The surface this nanobody covered was a mostly helical face of an MbcA/ParS/Xre antitoxin family protein, where leucines and alanines lay among charged and polar side chains, with a short loop at one edge.

Target: MTDLEILSSDVIALGNQLRAASLRALEIITVTDGELAEKLLQTFGNADFAASWLVLSQPHFNGKNPLEVLSGGQRDEVVNVLRRIQYGICA

Starting nanobody: QVQLQESGGGLVQAGGSLRLSCAVSGSTISDFIMGWYRQAPGKQREFVASIFSSGTTLYRDSVKGRFTISRDNAKNTVYLQMNSLKPEDTAVYYCNANGISYSYGRPAENYWGQGTQVTVSS

Predicted complex (target, then binder):
Amino acid sequence: MTDLEILSSDVIALGNQLRAASLRALEIITVTDGELAEKLLQTFGNADFAASWLVLSQPHFNGKNPLEVLSGGQRDEVVNVLRRIQYGICA
Amino acid sequence: QVQLQESGGGLVQAGGSLRLSCAVSGSTISDFIMGWYRQAPGKQREFVASIFSSGTTLYRDSVKGRFTISRDNAKNTVYLQMNSLKPEDTAVYYCNANGISYSYGRPAENYWGQGTQVTVSS
């Protein structure tokens, strides 16, 4: 196998793991904070987009991902950003 | 090729009930986060209910206690039992399947049905 083929395989495997973790995070939030989970699904219109947003670095959070912000106890910041995204307001 | 077919919509008086079905072909529903969304004319499509592969459910606040999402793996079908219907529940209801696994190099699987009309008269 070429070096690019090996790396491509590794990247796909890591992507699968990240996606699985993101969907698990969404499910955990569904159990522990149904209001937040509802807002996530309403904002993004499907579970995969909502889960992906939770684990990706966001400018609204100075490069942190929303899971980091939630684990730090700053739920209201996440809710406020979701409301802005849903209604098209960046601030 | 995954296909979703909704059925069970119709006209019902306020306070009545309907049961929507979403039959899935081409894949196994236990491999998806299954969901129901709805859209009224001139409005944004809105989330109604989801069921995770684990069986965990989530509901839009305005339908909690009135709507129940469930699935039957043997029939490969997801249901939305809608009780105590209100005129504001009037919409086209869409079934959604959001994949939790993927093939090499493919984007995340996301499938939608064609929708079924629910009309609640006062």

All structures and binding outcomes here were computed by a prediction model, and none was measured. Positions are counted sequentially along each chain, not by an antibody numbering scheme.

At the start, the binder's CDR2 lay across target L26, E27 and T30, its framework met target E38, L41 and Q42, and CDR3 reached target R19, L23 and D48. Each candidate was made from the working design, meaning the best one so far, and compared with it.

## Candidate 1: position 100

The mutant with I to V at position 100 was expected to bind about as well as the working design. This CDR3 residue rested on target L23 in both forms, so the extra carbon of isoleucine seemed dispensable. With nothing gained, I100 stayed.

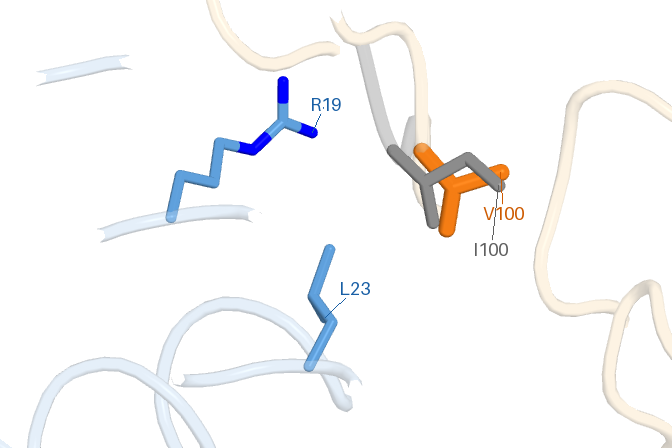
I to V at position 100, with the old side chain in gray, the new one in orange and target R19 and L23 in blue. These views use one predicted model apiece and draw its polar contacts as dashes; the text goes by what most predictions agree on, which may be fewer bonds.

## Candidate 2: position 102

With Y to E at position 102, predicted engagement of the target was essentially unchanged. Neither the ring nor the acid made a lasting contact from this CDR3 site, which probably explained the tolerance. The mutation was not kept.

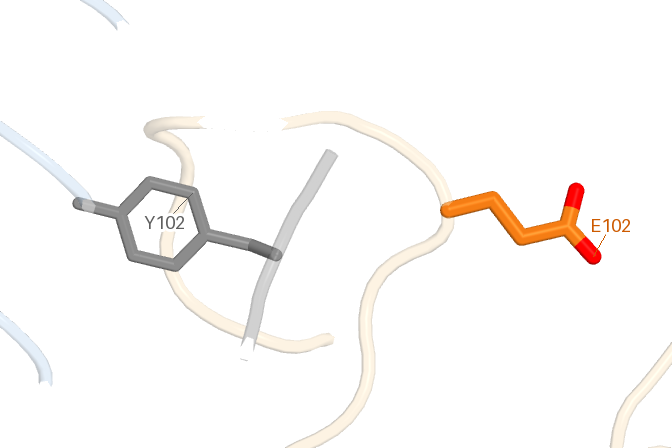
Y to E at position 102, with the old binder overlaid on the new pose and no target residue near enough to draw.

## Candidate 3: position 56

For T to R at position 56, predicted affinity fell far below that of the working design. In CDR2, T56 had hydrogen-bonded to target E27 while fitting against both E27 and T30. Arginine might look like a good partner for a glutamate, but the mutant could not be placed reliably. A likely reading is that this snug site suited a short polar side chain.

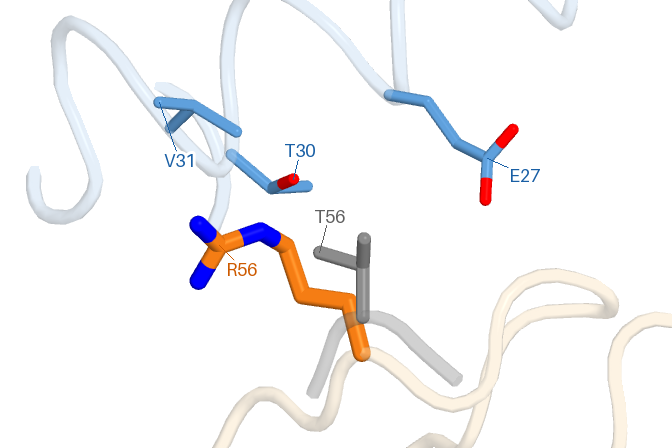
T to R at position 56, beside target E27, T30 and V31.

## Candidate 4: positions 52 and 104

With F to L at position 52 and Y to W at position 104, computed affinity declined sharply. Binder F52 in CDR2 had covered target L26, E27 and T30, and binder Y104 in CDR3 had leaned on target I12. No dependable pose emerged, and this pair alone could not show which mutation was responsible.

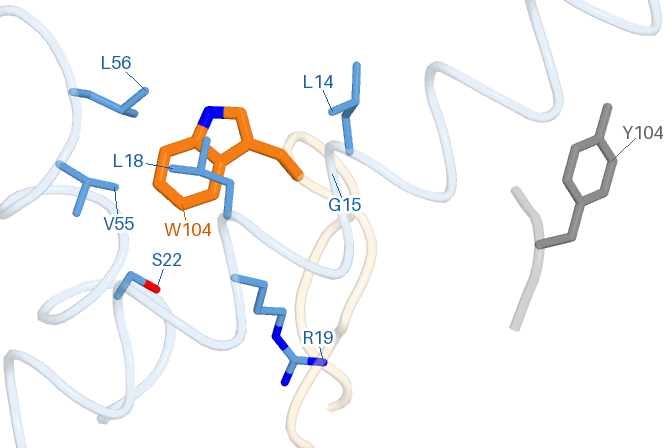
Y to W at position 104, with the variant overlaid on the earlier pose near target L14, G15, L18, R19, S22, V55 and L56.

## Candidate 5: positions 52 and 54

The mutant with F to Y at position 52 and S to L at position 54 was expected to bind less avidly than the working design. One mutation added a hydroxyl to the ring lying on target L26, E27 and T30, while the other removed the hydroxyl that had bonded to target E27. Either could have hurt, and the pose was too uncertain to say more.

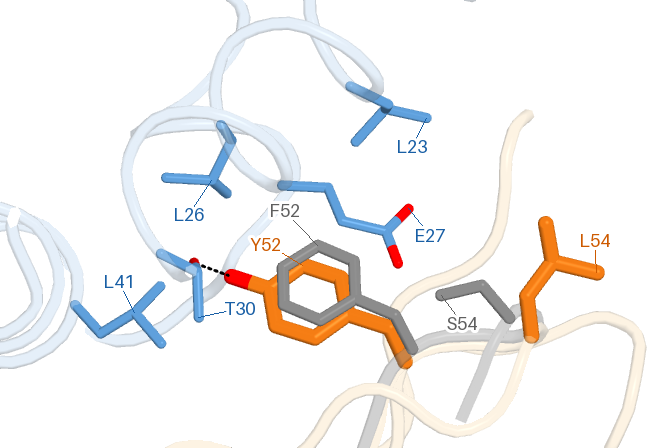
F to Y at position 52 and S to L at position 54, with target L23, L26, E27, T30 and L41.

## Candidate 6: position 108

After A to Y at position 108, modelled engagement remained about the same. The CDR3 alanine had touched target R19 and D48, whereas tyrosine lay against D48 and F49. This looked like an even trade, and A108 stayed.

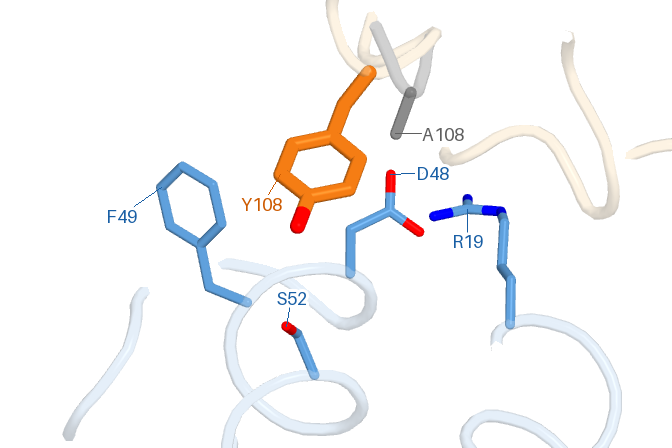
A to Y at position 108, with target R19, D48, F49 and S52.

## Candidate 7: position 52

For F to L at position 52 alone, predicted affinity dropped steeply, and the binder had no reliable pose. This mutation was therefore enough to account for candidate 4. Leucine is hydrophobic too, but apparently could not replace a flat ring spread over target L26, E27 and T30.

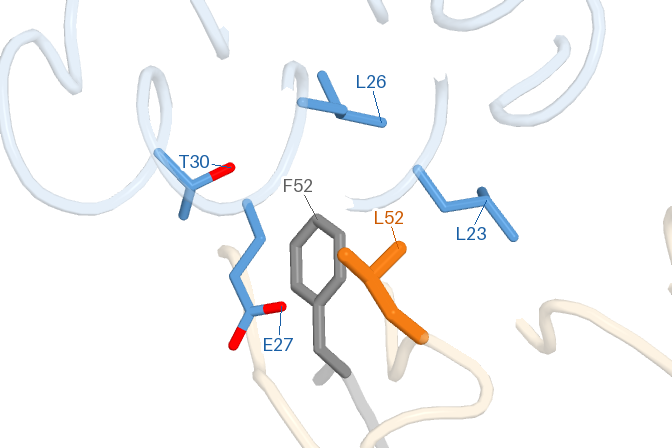
F to L at position 52, facing target L23, L26, E27 and T30.

## Candidate 8: position 57

With T to S at position 57, computed affinity held steady. Both residues only grazed target T30 from CDR2, so the threonine methyl seemed to contribute little. The working design was left alone.

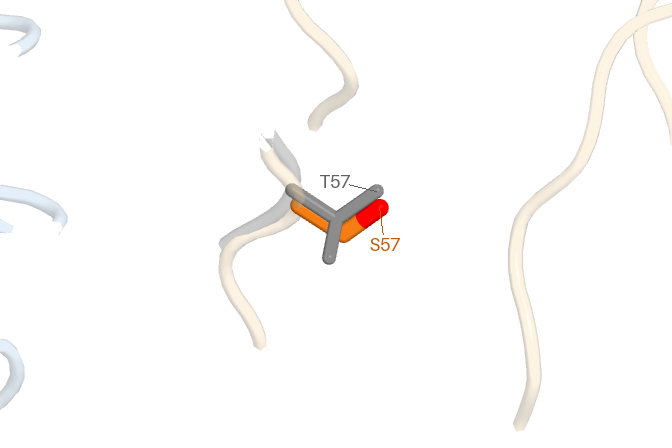
T to S at position 57, with no target residue close enough to show.

## Candidate 9: positions 53 and 99

The mutant with S to D at position 53 and G to R at position 99 was predicted to bind more avidly, and it became the working design. Binder S53 had lacked a steady partner, but D53 formed a salt bridge with target R24, despite sitting near the like charge of target E27. Binder R99 kept the backbone hydrogen bond that glycine had made to target R19. The salt bridge was a plausible source of the gain, though neither mutation was tried separately.

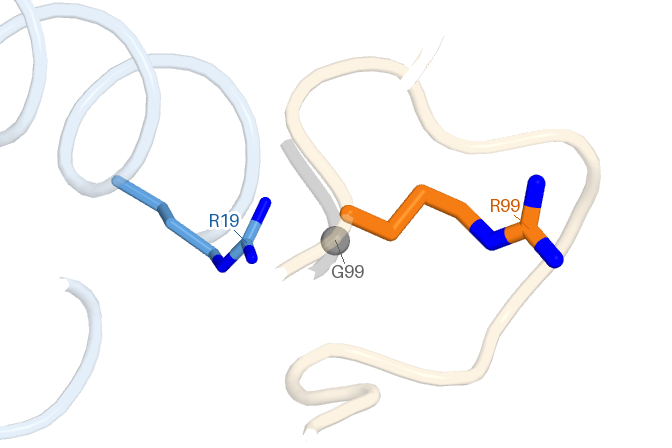
G to R at position 99, next to target R19.

## Candidate 10: position 58

With L to Y at position 58, predicted engagement waned severely. The CDR2 leucine had nestled among target T30, G34, A37 and L41, where small residues let a neighbor come close to the helix. Tyrosine was probably too bulky there, although no trustworthy pose was available to confirm it.

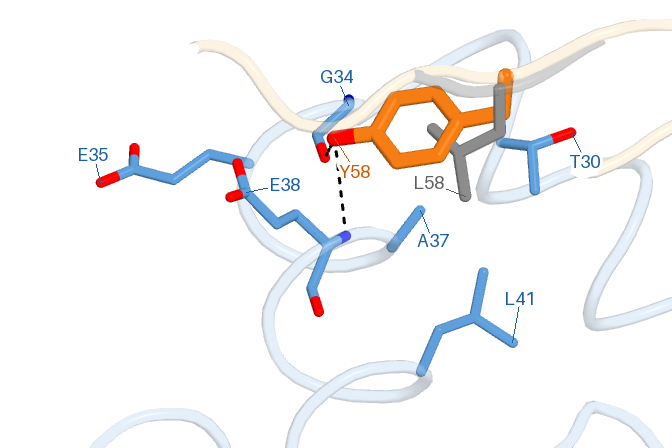
L to Y at position 58, among target T30, G34, E35, A37, E38 and L41.

## Candidate 11: position 101

For S to P at position 101, modelled affinity rose, and the mutation was carried forward. Serine had made no stable contact, while proline settled on target A20. Binder N98 lost its packing against target D48, and binder R99 lost its backbone bond to target R19. The new nonpolar contact, perhaps with a stiffer CDR3, appeared to outweigh those losses.

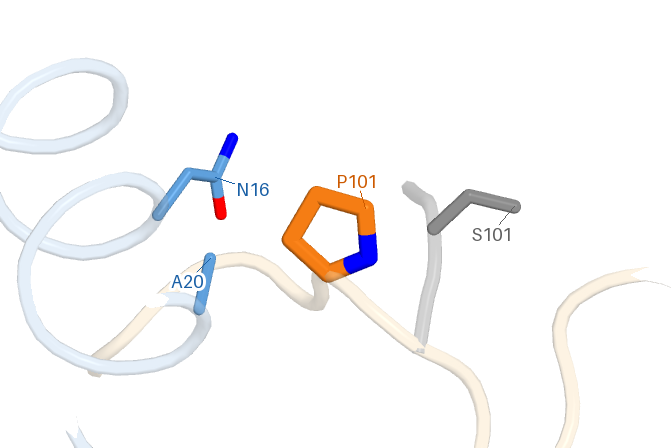
S to P at position 101, beside target N16 and A20.

## Candidate 12: positions 33 and 104

With I to V at position 33 and Y to W at position 104, predicted affinity held about level. In CDR1, the shorter valine kept target A47 but let go of L23. In CDR3, tyrosine had only brushed target N16, whereas tryptophan rested on A13, and binder N98 regained target D48. Gains and losses may have cancelled, and neither mutation was kept.

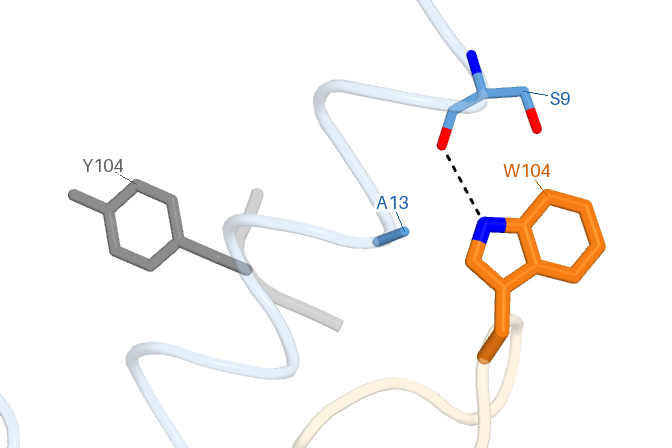
Y to W at position 104, with the old binder overlaid on the new pose near target S9 and A13.

## Candidate 13: position 58

The mutant with L to A at position 58 was expected to bind less avidly than the working design. Alanine only skimmed target T30 and L41 and no longer reached G34 or A37. Elsewhere, binder Y37 gained a hydrogen bond to the backbone of target N46 and binder N98 met target D48, but binder D61 came near the like charge of target E38. Lost packing or that repulsion may have contributed.

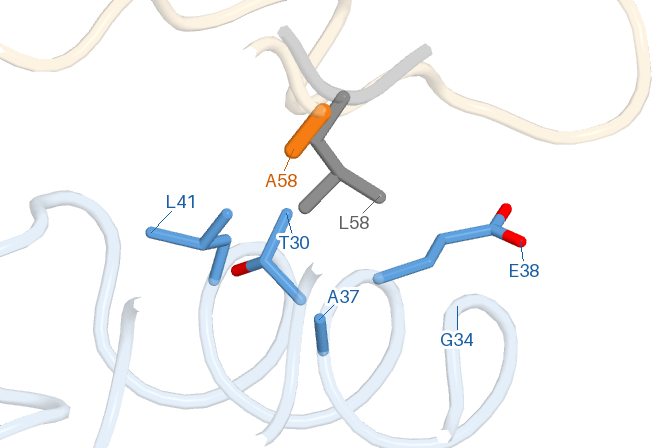
L to A at position 58, with target T30, G34, A37, E38 and L41.

## Candidate 14: position 52

After F to I at position 52, computed engagement weakened greatly. Isoleucine held on to target T30 but lost L26 and E27, and the pose shifted. Binder L58 and Y59 picked up target E38 and binder Y37 met target N46, while binder I33, R45 and F47 lost contacts with target L23, Q42 and E38, respectively. The ring thus seemed to help seat the whole binder.

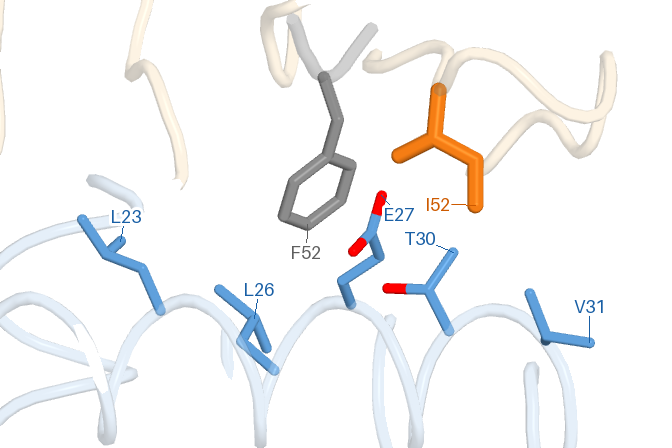
F to I at position 52, facing target L23, L26, E27, T30 and V31.

## Candidate 15: position 102

For Y to R at position 102, predicted affinity rose, making this the new working design. Tyrosine had made only glancing contact with target N16. Now binder R102 formed a backbone hydrogen bond to it, and neighboring S103 bonded to target Q17. No salt bridge appeared, so arginine may have helped indirectly, through the way the loop lay.

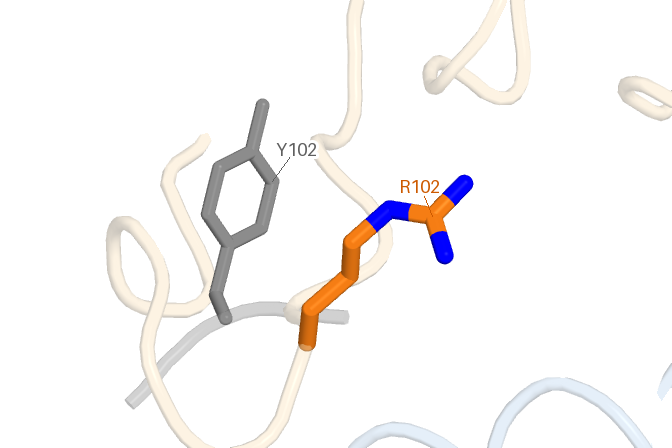
Y to R at position 102, with the old binder overlaid on the new pose and no target residue within drawing range.

## Candidate 16: positions 102 and 105

With R to G at position 102 and G to K at position 105, modelled affinity declined. Binder G102 merely brushed target N16, and binder K105 lost the faint contact that glycine had made with it. Binder I100 also came off target A20, and binder S103 lost its bond to target Q17. Adding one glycine and removing another could each have altered the loop's shape.

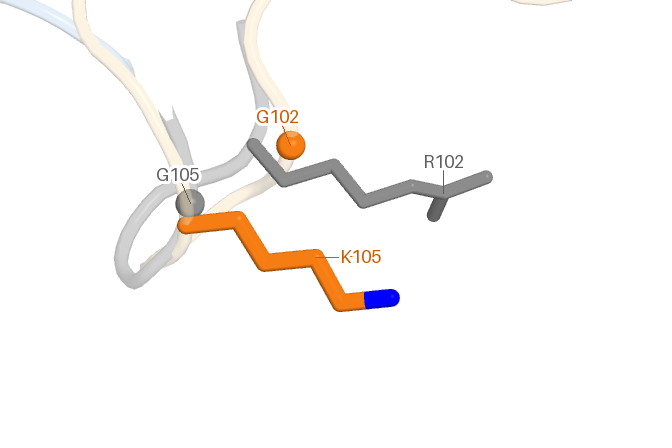
R to G at position 102 and G to K at position 105, with no target residue near enough to appear.

## Candidate 17: position 58

The mutant with L to G at position 58 was expected to bind much as the working design did, and it was not adopted. Glycine retained only a light touch on target T30, while binder T56 and I100 lost their packing on target T30 and A20, respectively. The contacts did not explain why glycine was tolerated when alanine, in an earlier working design, was not.

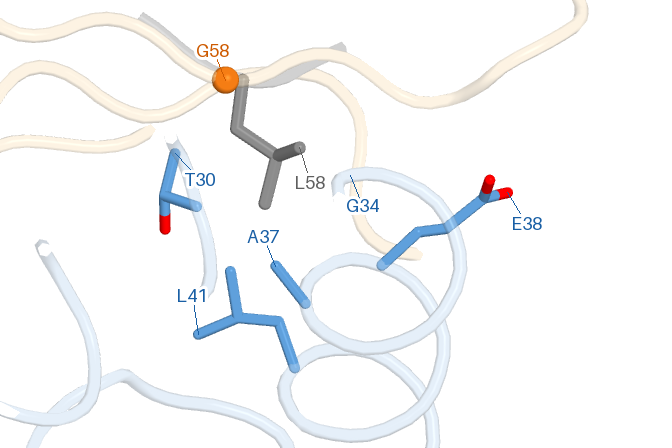
L to G at position 58, with target T30, G34, A37, E38 and L41.

## Candidate 18: position 108

With A to Y at position 108, predicted engagement waned dramatically. Tyrosine exchanged alanine's contact with target R19 for one with D48. Binder I100 left target A20, and binder R102 and S103 lost their backbone bonds to target N16. The same mutation had been neutral in candidate 6, which suggested that the remodelled CDR3 could no longer accommodate the ring and keep its hold.

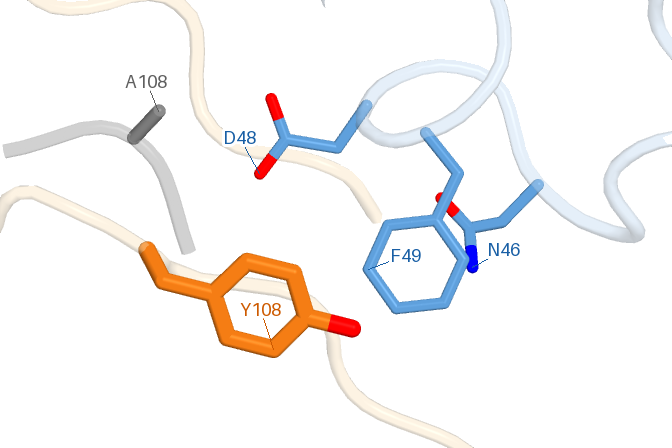
A to Y at position 108, with the old binder overlaid on the new pose near target N46, D48 and F49.

## Candidate 19: position 52

For F to K at position 52, computed affinity fell far below that of the working design, and no convincing pose was found. Lysine could in principle pair with target E27, but a flexible charged chain was presumably a poor substitute for the ring across target L26, E27 and T30.

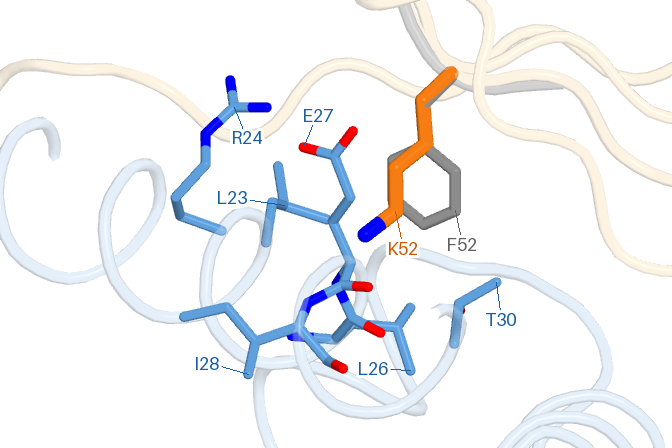
F to K at position 52, with the variant overlaid on the earlier pose near target L23, R24, L26, E27, I28 and T30.

## The resulting design

The best design overall was candidate 15: QVQLQESGGGLVQAGGSLRLSCAVSGSTISDFIMGWYRQAPGKQREFVASIFDSGTTLYRDSVKGRFTISRDNAKNTVYLQMNSLKPEDTAVYYCNANRIPRSYGRPAENYWGQGTQVTVSS

It carried S to D at position 53, G to R at position 99, S to P at position 101 and Y to R at position 102. It was predicted to bind far better than the starting nanobody, with a confidently modelled interface.

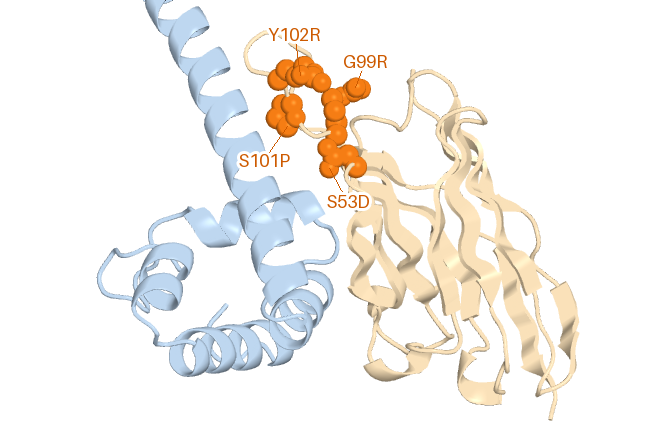
The whole final complex, with the target in pale blue, the binder in pale orange and the side chains that differ from the start as orange spheres.

## What the predictions favored

In CDR2, the predictions favored phenylalanine at binder position 52, over target L26, E27 and T30, with short hydroxyl side chains at 54 and 56 bonding to target E27. An aspartate at 53, facing target R24, was favored together with arginine at 99. Framework F47, R60 and D61 held the area around target E38, L41 and Q42, but were never varied.

In CDR3, they favored an aliphatic residue at 100 on target L23, proline at 101 on target A20 and arginine at 102, with the loop hydrogen-bonded to target N16 and Q17. Once that arrangement was in place, position 108 did much better as alanine than as tyrosine.

The changes to avoid in the binder were leucine, isoleucine or lysine at 52, arginine at 56, tyrosine at 58, and glycine at 102 combined with lysine at 105. Leucine remained the safest choice at 58, where smaller residues gave mixed predictions.